User: A phenylalanine on one of my target's strands lies against leucine and tyrosine side chains from an antibody Fv. The target is a DUF4279 domain-containing protein from Stenotrophomonas.

Target sequence: MSIQVTNISLRIWHPSMRASDIALEFGLTPRFSRTVGDPRPPSSDGGLYDETYVSMQLVSKASVELDEELRRWCDVLSAKARFLDEIVGGGGKAEFYVSLFTEALGGFELDHSLLKRIVELSLGVSVEIYPPVAG

Starting Fv: VH: QVQLQESGPGLVKPSQTLSLTCSFSGFSFSDRGESIGWIRQPSGKGLEWLAHIGYDDDTFYNPSLKSRLTISKDTSKNQVSLKITSVTAADTAVYFCAHVGDRDLLILYWGQGTLVTVSS VL: DIQMTQSTSSLSASVGDRVTITCRASQSDGFDFNWYQQKPGKAVKLLIYYAFILASGVPSRFSGSGSGTDYTLTISSLQQEDFATYFCQQSFFLPPTFGQGTKLEIK

This is the structural model for those sequences.
Amino acid sequence: MSIQVTNISLRIWHPSMRASDIALEFGLTPRFSRTVGDPRPPSSDGGLYDETYVSMQLVSKASVELDEELRRWCDVLSAKARFLDEIVGGGGKAEFYVSLFTEALGGFELDHSLLKRIVELSLGVSVEIYPPVAG
Amino acid sequence: QVQLQESGPGLVKPSQTLSLTCSFSGFSFSDRGESIGWIRQPSGKGLEWLAHIGYDDDTFYNPSLKSRLTISKDTSKNQVSLKITSVTAADTAVYFCAHVGDRDLLILYWGQGTLVTVSS
Amino acid sequence: DIQMTQSTSSLSASVGDRVTITCRASQSDGFDFNWYQQKPGKAVKLLIYYAFILASGVPSRFSGSGSGTDYTLTISSLQQEDFATYFCQQSFFLPPTFGQGTKLEIK
């Protein structure tokens, strides 16, 4: 295959909500979690985080097209549409974050109906593309 | 192409702080989720994930070691550092720096490793 | 933490043999399983990610398979350069955890 979906994450930023409250609402396991006002690691820029960030991994099935996985997660997240609206309405941001591995020329399609569902959930899409990884 | 080079003290006395530095090239941190991690391997034993740090200093520490670990980065020098306080003989291991895909926690590239021995 | 078990710590085999190395996770939701190759004096290399995708440059004699909690790495026709230690890793739950390794020795 020329493109493989390896993971999809839900990423959320918010100026004031606690990261633990966000993760609890979705019932998902965070990979990164910090709350506004938490201390940064010592060294370079120091200080406190100026916004909450939560990254939650979504379970992906092998050998499924990107558009099919995104539709499935839109269905799952539809129960949280009001909360996602609340996040964005409160000055936050939410998105699907997609990791793809490529071996050759390839692509994917986000058609109009899928984009409409994503927008109706107040979500963006970010894509990270990994070139072939040397073994 | 990504390159990773660990630097460490070789020998550390018990109760001291172990400091490790990873110098990297061939990528830069981005908001899309790449990170640098530290993994160790005691002699004849398995691999243990210690910590990782990504964009905007997002960090994770292995809970079993969290009170003793500090990870930090200096993007101006392309370096990531790990400190382990109050070392004992149990901290003797080869320490690897790793380039990690944030979403998959897939280790894309490993450094060669640096041996640290904790001995009086 | 998720426990990763490679039931065989050491295997001996001859060039040309088909070799299978197994890995079991204490918990699984059909998640990310990766395989790494470690040779003395060389950097550890990624072989297989997402349970079945070969990393670039990995020979086609390597393959991954499995589902649920049970995953396998297969070498269809063992070559001299395949002498190494092989680790599995789960990368869905934090902390990522590794199997204890299977050392493949060439007879």
């Amino acid at each position: 295959m020329s493109i493989q979906v390896t993971n999809i994450s839900l990423r959320i930023w918010h100026p004031s909500m606690r990261a633990s409250d966000i993760a609890l609402e979705f019932g998902l396991t965070p990979r990164f979690s910090r709350t506004v006002g938490d201390p940064r690691p010592p060294s370079s820029d120091g200080g406190l985080y100026d916004e909450t960030y939560v990254s939650m991994q979504l379970v992906s099935k092998a050998s499924v097209e990107l558009d099919e996985e995104l539709r499935r997660w839109c269905d799952v997240l539809s129960a949280k549409a009001r909360f996602l609206d609340e996040i964005v309405g409160g000055g936050g941001k939410a998105e699907f974050y997609v990791s793809l591995f490529t071996e050759a020329l390839g692509g994917f399609e986000l058609d109009h109906s899928l984009l409409k569902r994503i927008v109706e959930l107040s979500l963006g899409v970010s894509v990270e593309i990994y070139p072939p990884v040397a073994g | 192409q990504v390159q990773l080079q660990e630097s460490g003290p070789g020998l550390v006395k018990p109760s001291q702080t172990l400091s490790l530095t990873c110098s990297f090239s061939g990528f830069s941190f981005s908001d899309r989720g790449e990170s640098i991690g530290w993994i160790r391997q005691p002699s004849g034993k398995g691999l243990e994930w210690l910590a990782h740090i990504g964009y905007d200093d997002d960090t994770f520490y292995n809970p079993s070691l969290k009170s003793r670990l500090t990870i930090s980065k200096d993007t101006s020098k392309n370096q990531v550092s790990l400190k382990i306080t109050s070392v004992t003989a149990a901290d003797t291991a080869v320490y690897f720096c790793a380039h990690v895909g944030d979403r998959d926690l897939l280790i894309l590239y490993w450094g060669q490793g640096t041996l640290v021995t904790v001995s009086s | 933490d998720i426990q990763m078990t490679q039931s065989t710590s050491s295997l001996s085999a001859s060039v040309g043999d088909r070799v299978t190395i197994t890995c079991r996770a204490s918990q699984s939701d059909g998640f990310d399983f990766n395989w790494y190759q470690q040779k003395p004096g060389k950097a550890v290399k990624l072989l297989i990610y997402y349970a079945f995708i070969l990393a670039s440059g990995v020979p086609s004699r390597f393959s991954g398979s499995g589902s649920g909690t049970d995953y396998t790495l297969t070498i269809s026709s063992l070559q001299q350069e395949d002498f190494a230690t092989y680790f599995c890793q789960q990368s869905f739950f934090l902390p990522p955890t590794f199997g204890q390794g299977t050392k493949l020795e060439i007879k």

What surrounds that residue?

Model: That is target Phe101, numbering sequentially along each chain, including the antibody's. It forms a hydrophobic patch with Tyr130 and Val133. Elsewhere the target offers Arg31, Phe32, Glu128 and a loop carrying Pro41 and Pro42. All structures and binding changes here are computed, and none has been checked by experiment.

User: What happens with heavy-chain Tyr109 to Thr plus light-chain Tyr50 to Asp?

Model: Tyr109 only grazes target Val133 and Ala134, while Tyr50 lies against Thr6, Ser60, Lys61 and Ala62 and hydrogen-bonds to the Ser60 backbone. The variant ranks worse than the start and yields no reliable structure. Losing the Tyr50 ring may matter more, but the mutations are not separated.

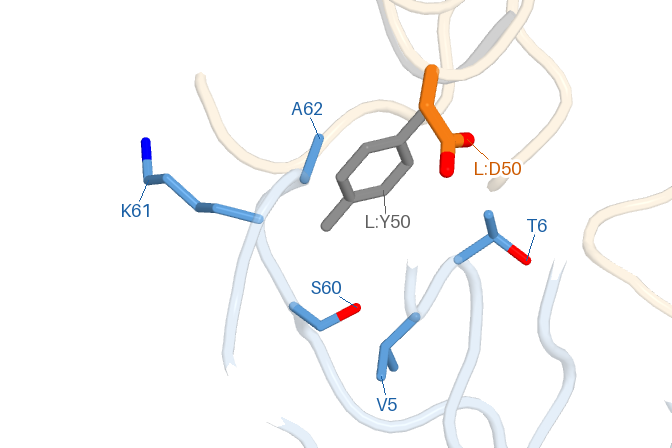
Light-chain Tyr50 to Asp, with the old side chain gray, the new one orange, and target Thr6, Ser60, Lys61 and Ala62 blue. Dashes in these pictures mark polar contacts in a single prediction; the text counts only contacts that most of the models share.

User: And light-chain Asp32 to Glu?

Model: Asp32 hydrogen-bonds to target Gln57. Predicted affinity falls. The pose is uncertain, but since the charge is unchanged, the extra length may fit poorly in this setting.

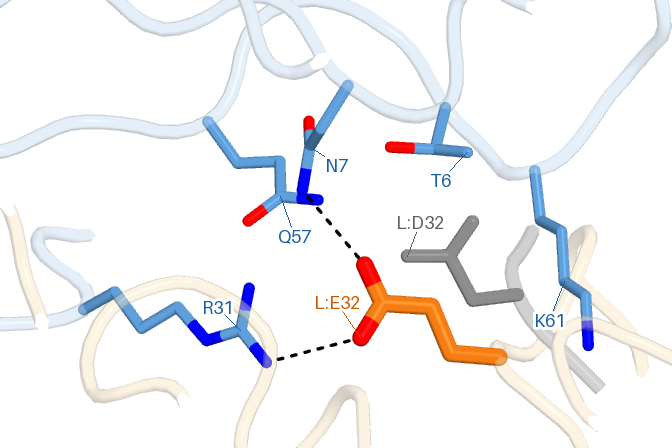
Light-chain Asp32 to Glu, with target Asn7, Arg31 and Gln57.

User: What about light-chain Phe92 to Asp?

Model: Phe92 rests on target Gln57 and Val59. This variant ranks worse. Its contacts cannot be assigned confidently, though a small carboxylate probably cannot replace the ring's packing.

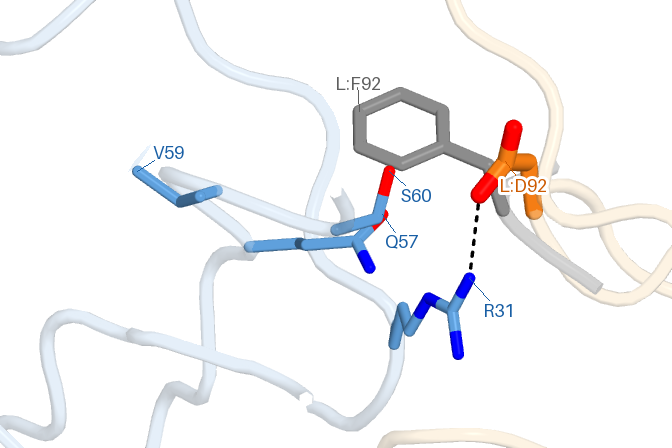
Light-chain Phe92 to Asp, beside target Gln57 and Val59.

User: How does heavy-chain Arg32 to Ser fare?

Model: Arg32 lies against target Glu128 and has a backbone hydrogen bond with Tyr97. Predicted affinity falls, with no dependable pose to inspect. Serine presumably lacks the reach and positive charge that suit Glu128.

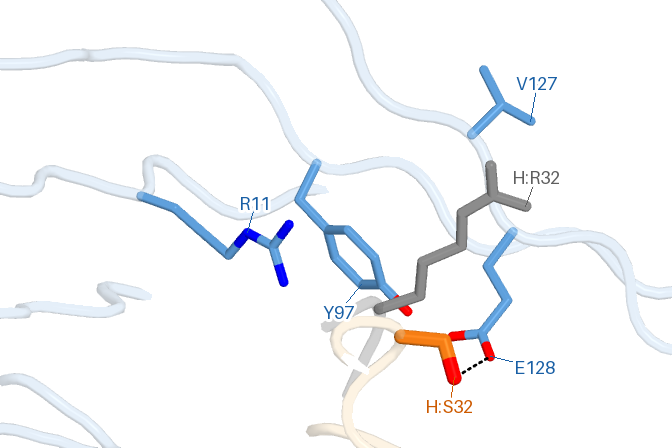
Heavy-chain Arg32 to Ser, near target Tyr97 and Glu128.

User: And heavy-chain Asp104 to Ser?

Model: Asp104 touches target Thr6 and hydrogen-bonds to Asn7. Serine ranks worse. Its placement is unclear, but it may be too short to keep those contacts.

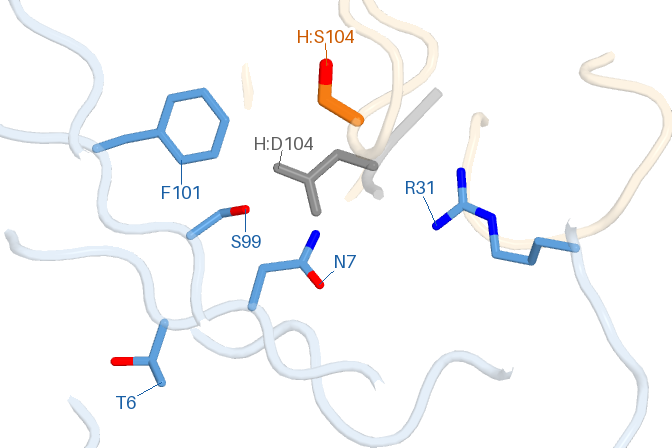
Heavy-chain Asp104 to Ser, with target Thr6, Asn7 and Phe101.

User: What does light-chain Ser56 to Asp do?

Model: Ser56 sits against target Pro132 and Val133, and its backbone hydrogen-bonds to those of Val133 and Gly135. Predicted affinity falls. No trustworthy geometry emerges, though such a close approach may leave little room for a charged group that needs water around it.

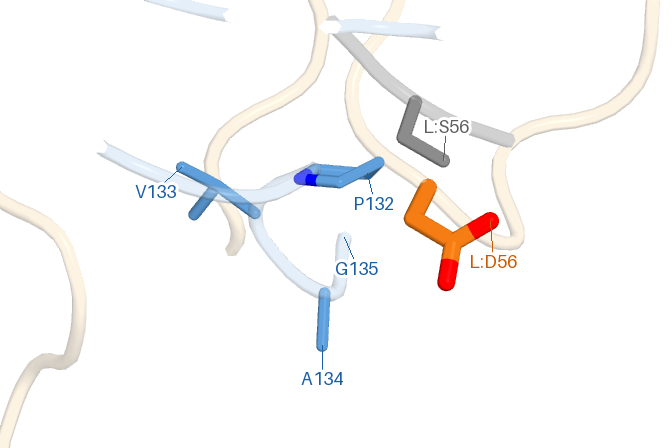
Light-chain Ser56 to Asp, alongside target Pro132, Val133 and Gly135.

User: What about light-chain Tyr50 to Lys?

Model: This is the tyrosine touching target Thr6 and Ser60 through Ala62. The variant ranks far worse, so the start remains the running best. There is no reliable pose, but a flexible, charged chain likely substitutes poorly for a flat ring, especially near target Lys61.

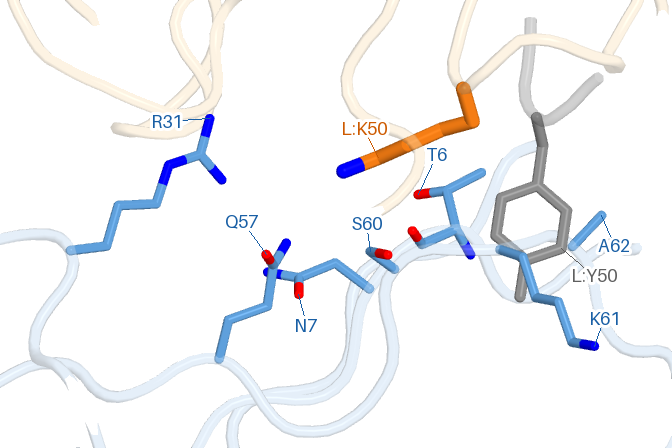
Light-chain Tyr50 to Lys, with target Thr6, Ser60, Lys61 and Ala62.

User: And heavy-chain Asp104 to His?

Model: Again, the aspartate contacts target Thr6 and Asn7. Histidine ranks better, and this variant becomes the running best. His104 nestles against target Asn7, Ser99, Phe101 and Tyr130 and hydrogen-bonds to Ser99, while light-chain Tyr50 and Ile53 also reach Phe101. A polar ring seems to suit this partly aromatic surface, offering packing that neither aspartate nor serine can.

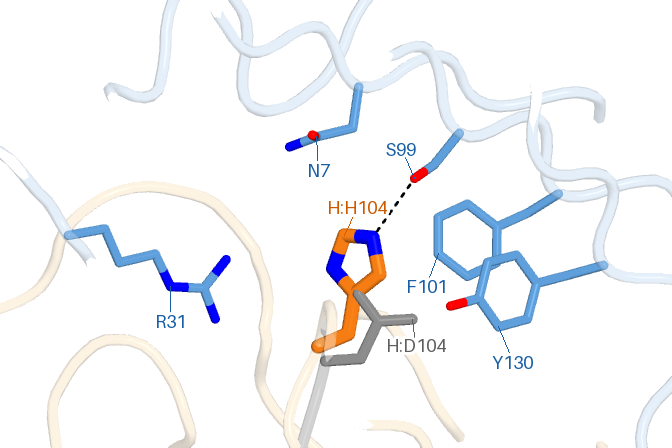
Heavy-chain Asp104 to His, with the old binder overlaid on the new pose, amid target Asn7, Ser99, Phe101 and Tyr130.

User: On that background, how does light-chain Tyr49 to Arg do?

Model: This framework tyrosine touches target Phe101 and Val133 and hydrogen-bonds to the Val133 backbone. Predicted affinity falls. Arginine keeps Phe101 but bonds to the Tyr130 and Pro131 backbones instead, and light-chain Leu46 also loses Val133. The new bonds apparently do not repay the lost hydrophobic packing.

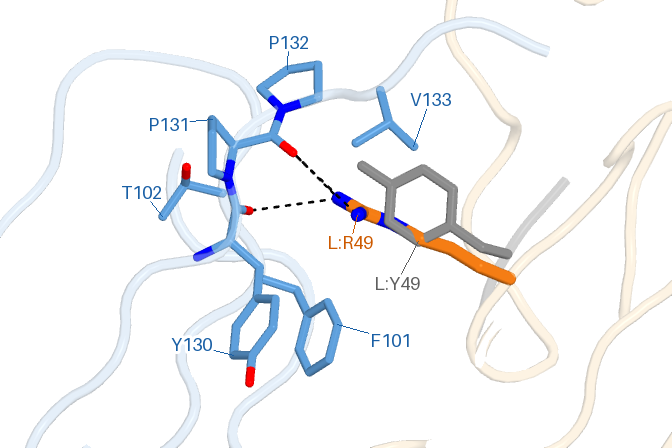
Light-chain Tyr49 to Arg, with target Phe101, Tyr130, Pro131 and Val133.

User: What about light-chain Asp32 to Glu together with light-chain Phe52 to Ile?

Model: Asp32 now forms a salt bridge with target Arg31, and Phe52 has no consistent contact. Predicted affinity rises, and both mutations join the running best. Glu32 keeps the bridge, Ile52 meets target Val5, and light-chain Phe92 gains packing against Arg31. Isoleucine against valine is a plausible reason, but neither mutation is isolated here, since the earlier Glu32 variant lacks heavy-chain His104.

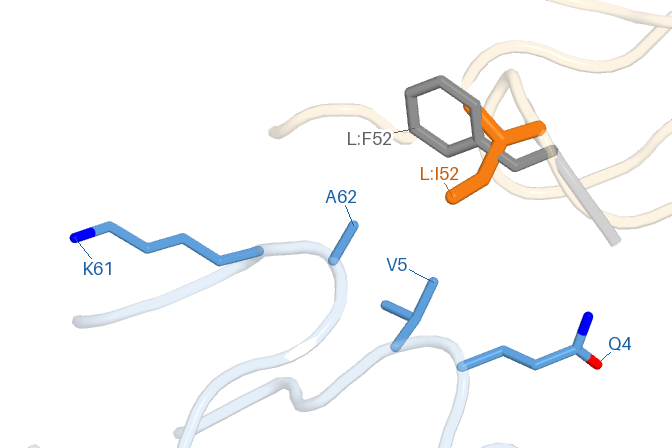
Light-chain Phe52 to Ile, near target Gln4, Val5 and Ala62.

User: And light-chain Phe92 to Asp in this setting?

Model: Phe92 now leans on target Arg31 and Gln57, with a backbone hydrogen bond to Arg31. Aspartate again ranks worse. It keeps that bond and adds one to Gln57, but loses the packing and forms no salt bridge with Arg31. Both results suggest that the ring's surface is worth more here than a negative charge.

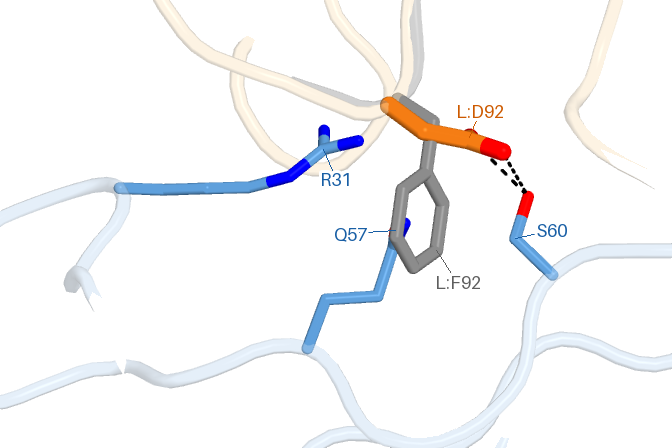
Light-chain Phe92 to Asp, with the old binder overlaid on the new pose, beside target Arg31 and Gln57.

User: What does heavy-chain Gly101 to Trp do?

Model: The glycine makes no lasting contact with the target. Predicted affinity rises, giving a new running best. Trp101 lies against target Tyr130 and Val133, probably burying more of the hydrophobic patch. Heavy-chain Arg32 gains a salt bridge to target Glu128 and heavy-chain His104 a hydrogen bond to Tyr130, although light-chain Glu32 loses its bridge to Arg31.

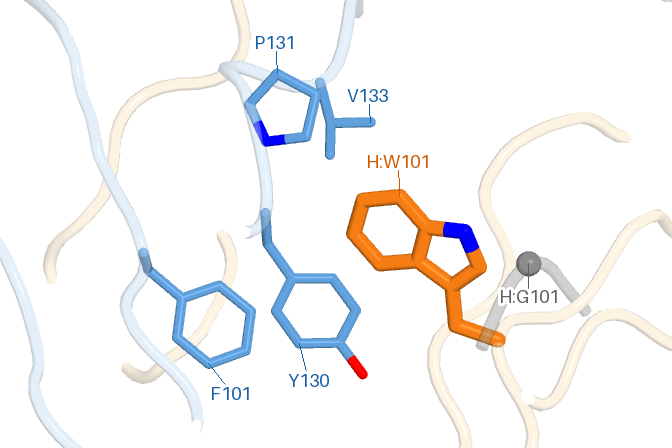
Heavy-chain Gly101 to Trp, with target Phe101, Tyr130 and Val133.

User: How about heavy-chain Arg32 to Ser with heavy-chain Leu105 to Arg?

Model: Arg32 pairs with target Glu128, and Leu105 rests on target Phe32. The variant ranks far worse. Ser32 only brushes Glu128 and Tyr130, while Arg105 leaves Phe32 for target Arg31, bonding to its backbone but bringing two positive charges together. The lost bridge, lost packing and repulsion could all contribute.

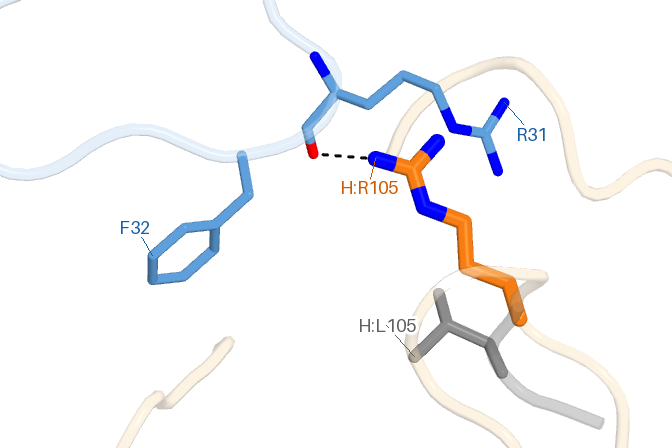
Heavy-chain Leu105 to Arg, beside target Arg31 and Phe32.

User: And light-chain Ala55 to Lys with light-chain Leu94 to Phe?

Model: Ala55 skims target Val133 through Gly135, and Leu94 touches target Phe32. The pair ranks worse. Lys55 reaches Val133 as light-chain Leu46 loses it, and Phe94 finds no stable partner. Crowding near Val133 or the loss of Phe32 packing might be responsible.

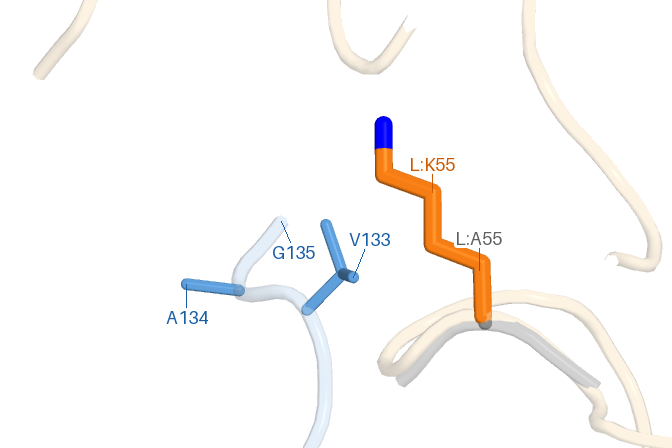
Light-chain Ala55 to Lys, with target Val133, Ala134 and Gly135.

User: Which design is best overall?

Model: The one carrying heavy-chain Gly101 to Trp and Asp104 to His, plus light-chain Asp32 to Glu and Phe52 to Ile. It ranks far better than the start, and its interface is predicted with confidence.

Final Fv: VH: QVQLQESGPGLVKPSQTLSLTCSFSGFSFSDRGESIGWIRQPSGKGLEWLAHIGYDDDTFYNPSLKSRLTISKDTSKNQVSLKITSVTAADTAVYFCAHVWDRHLLILYWGQGTLVTVSS VL: DIQMTQSTSSLSASVGDRVTITCRASQSDGFEFNWYQQKPGKAVKLLIYYAIILASGVPSRFSGSGSGTDYTLTISSLQQEDFATYFCQQSFFLPPTFGQGTKLEIK

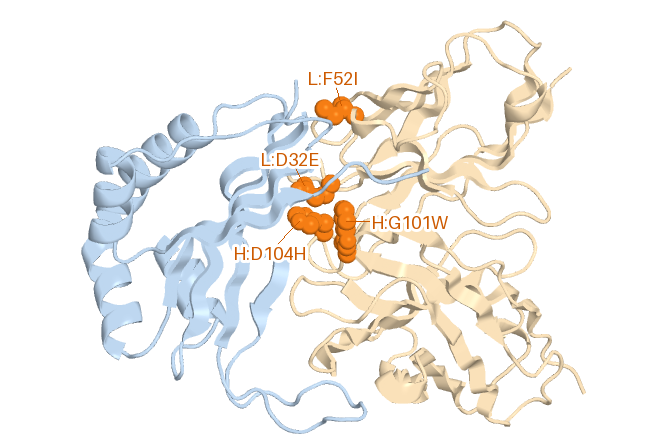
The whole final complex, with the target pale blue, the binder pale orange and the side chains that differ from the start as orange spheres.

User: So what does this target want from a binder?

Model: The predictions favor covering target Phe101, Tyr130 and Val133 with rings: tryptophan at heavy-chain 101, a hydrogen-bonding histidine at heavy-chain 104, and tyrosines at light-chain 49 and 50.

Around that patch, they favor heavy-chain Arg32 opposite target Glu128, light-chain Phe92 against target Arg31 and Gln57, and a small, neutral light-chain Ser56 where the backbones meet. Support is less direct, coming only from paired mutations, for heavy-chain Leu105 and light-chain Leu94 on target Phe32, light-chain Ile52 on target Val5, and light-chain Glu32, which ends up hydrogen-bonded to target Asn7 and Ser60.

They disfavor shrinking heavy-chain 32 or 104 to serine, placing aspartate at light-chain 56, and possibly adding positive charge beside target Arg31. Most consistently, they disfavor trading a well-packed aromatic ring for a charged side chain, even one that makes new hydrogen bonds.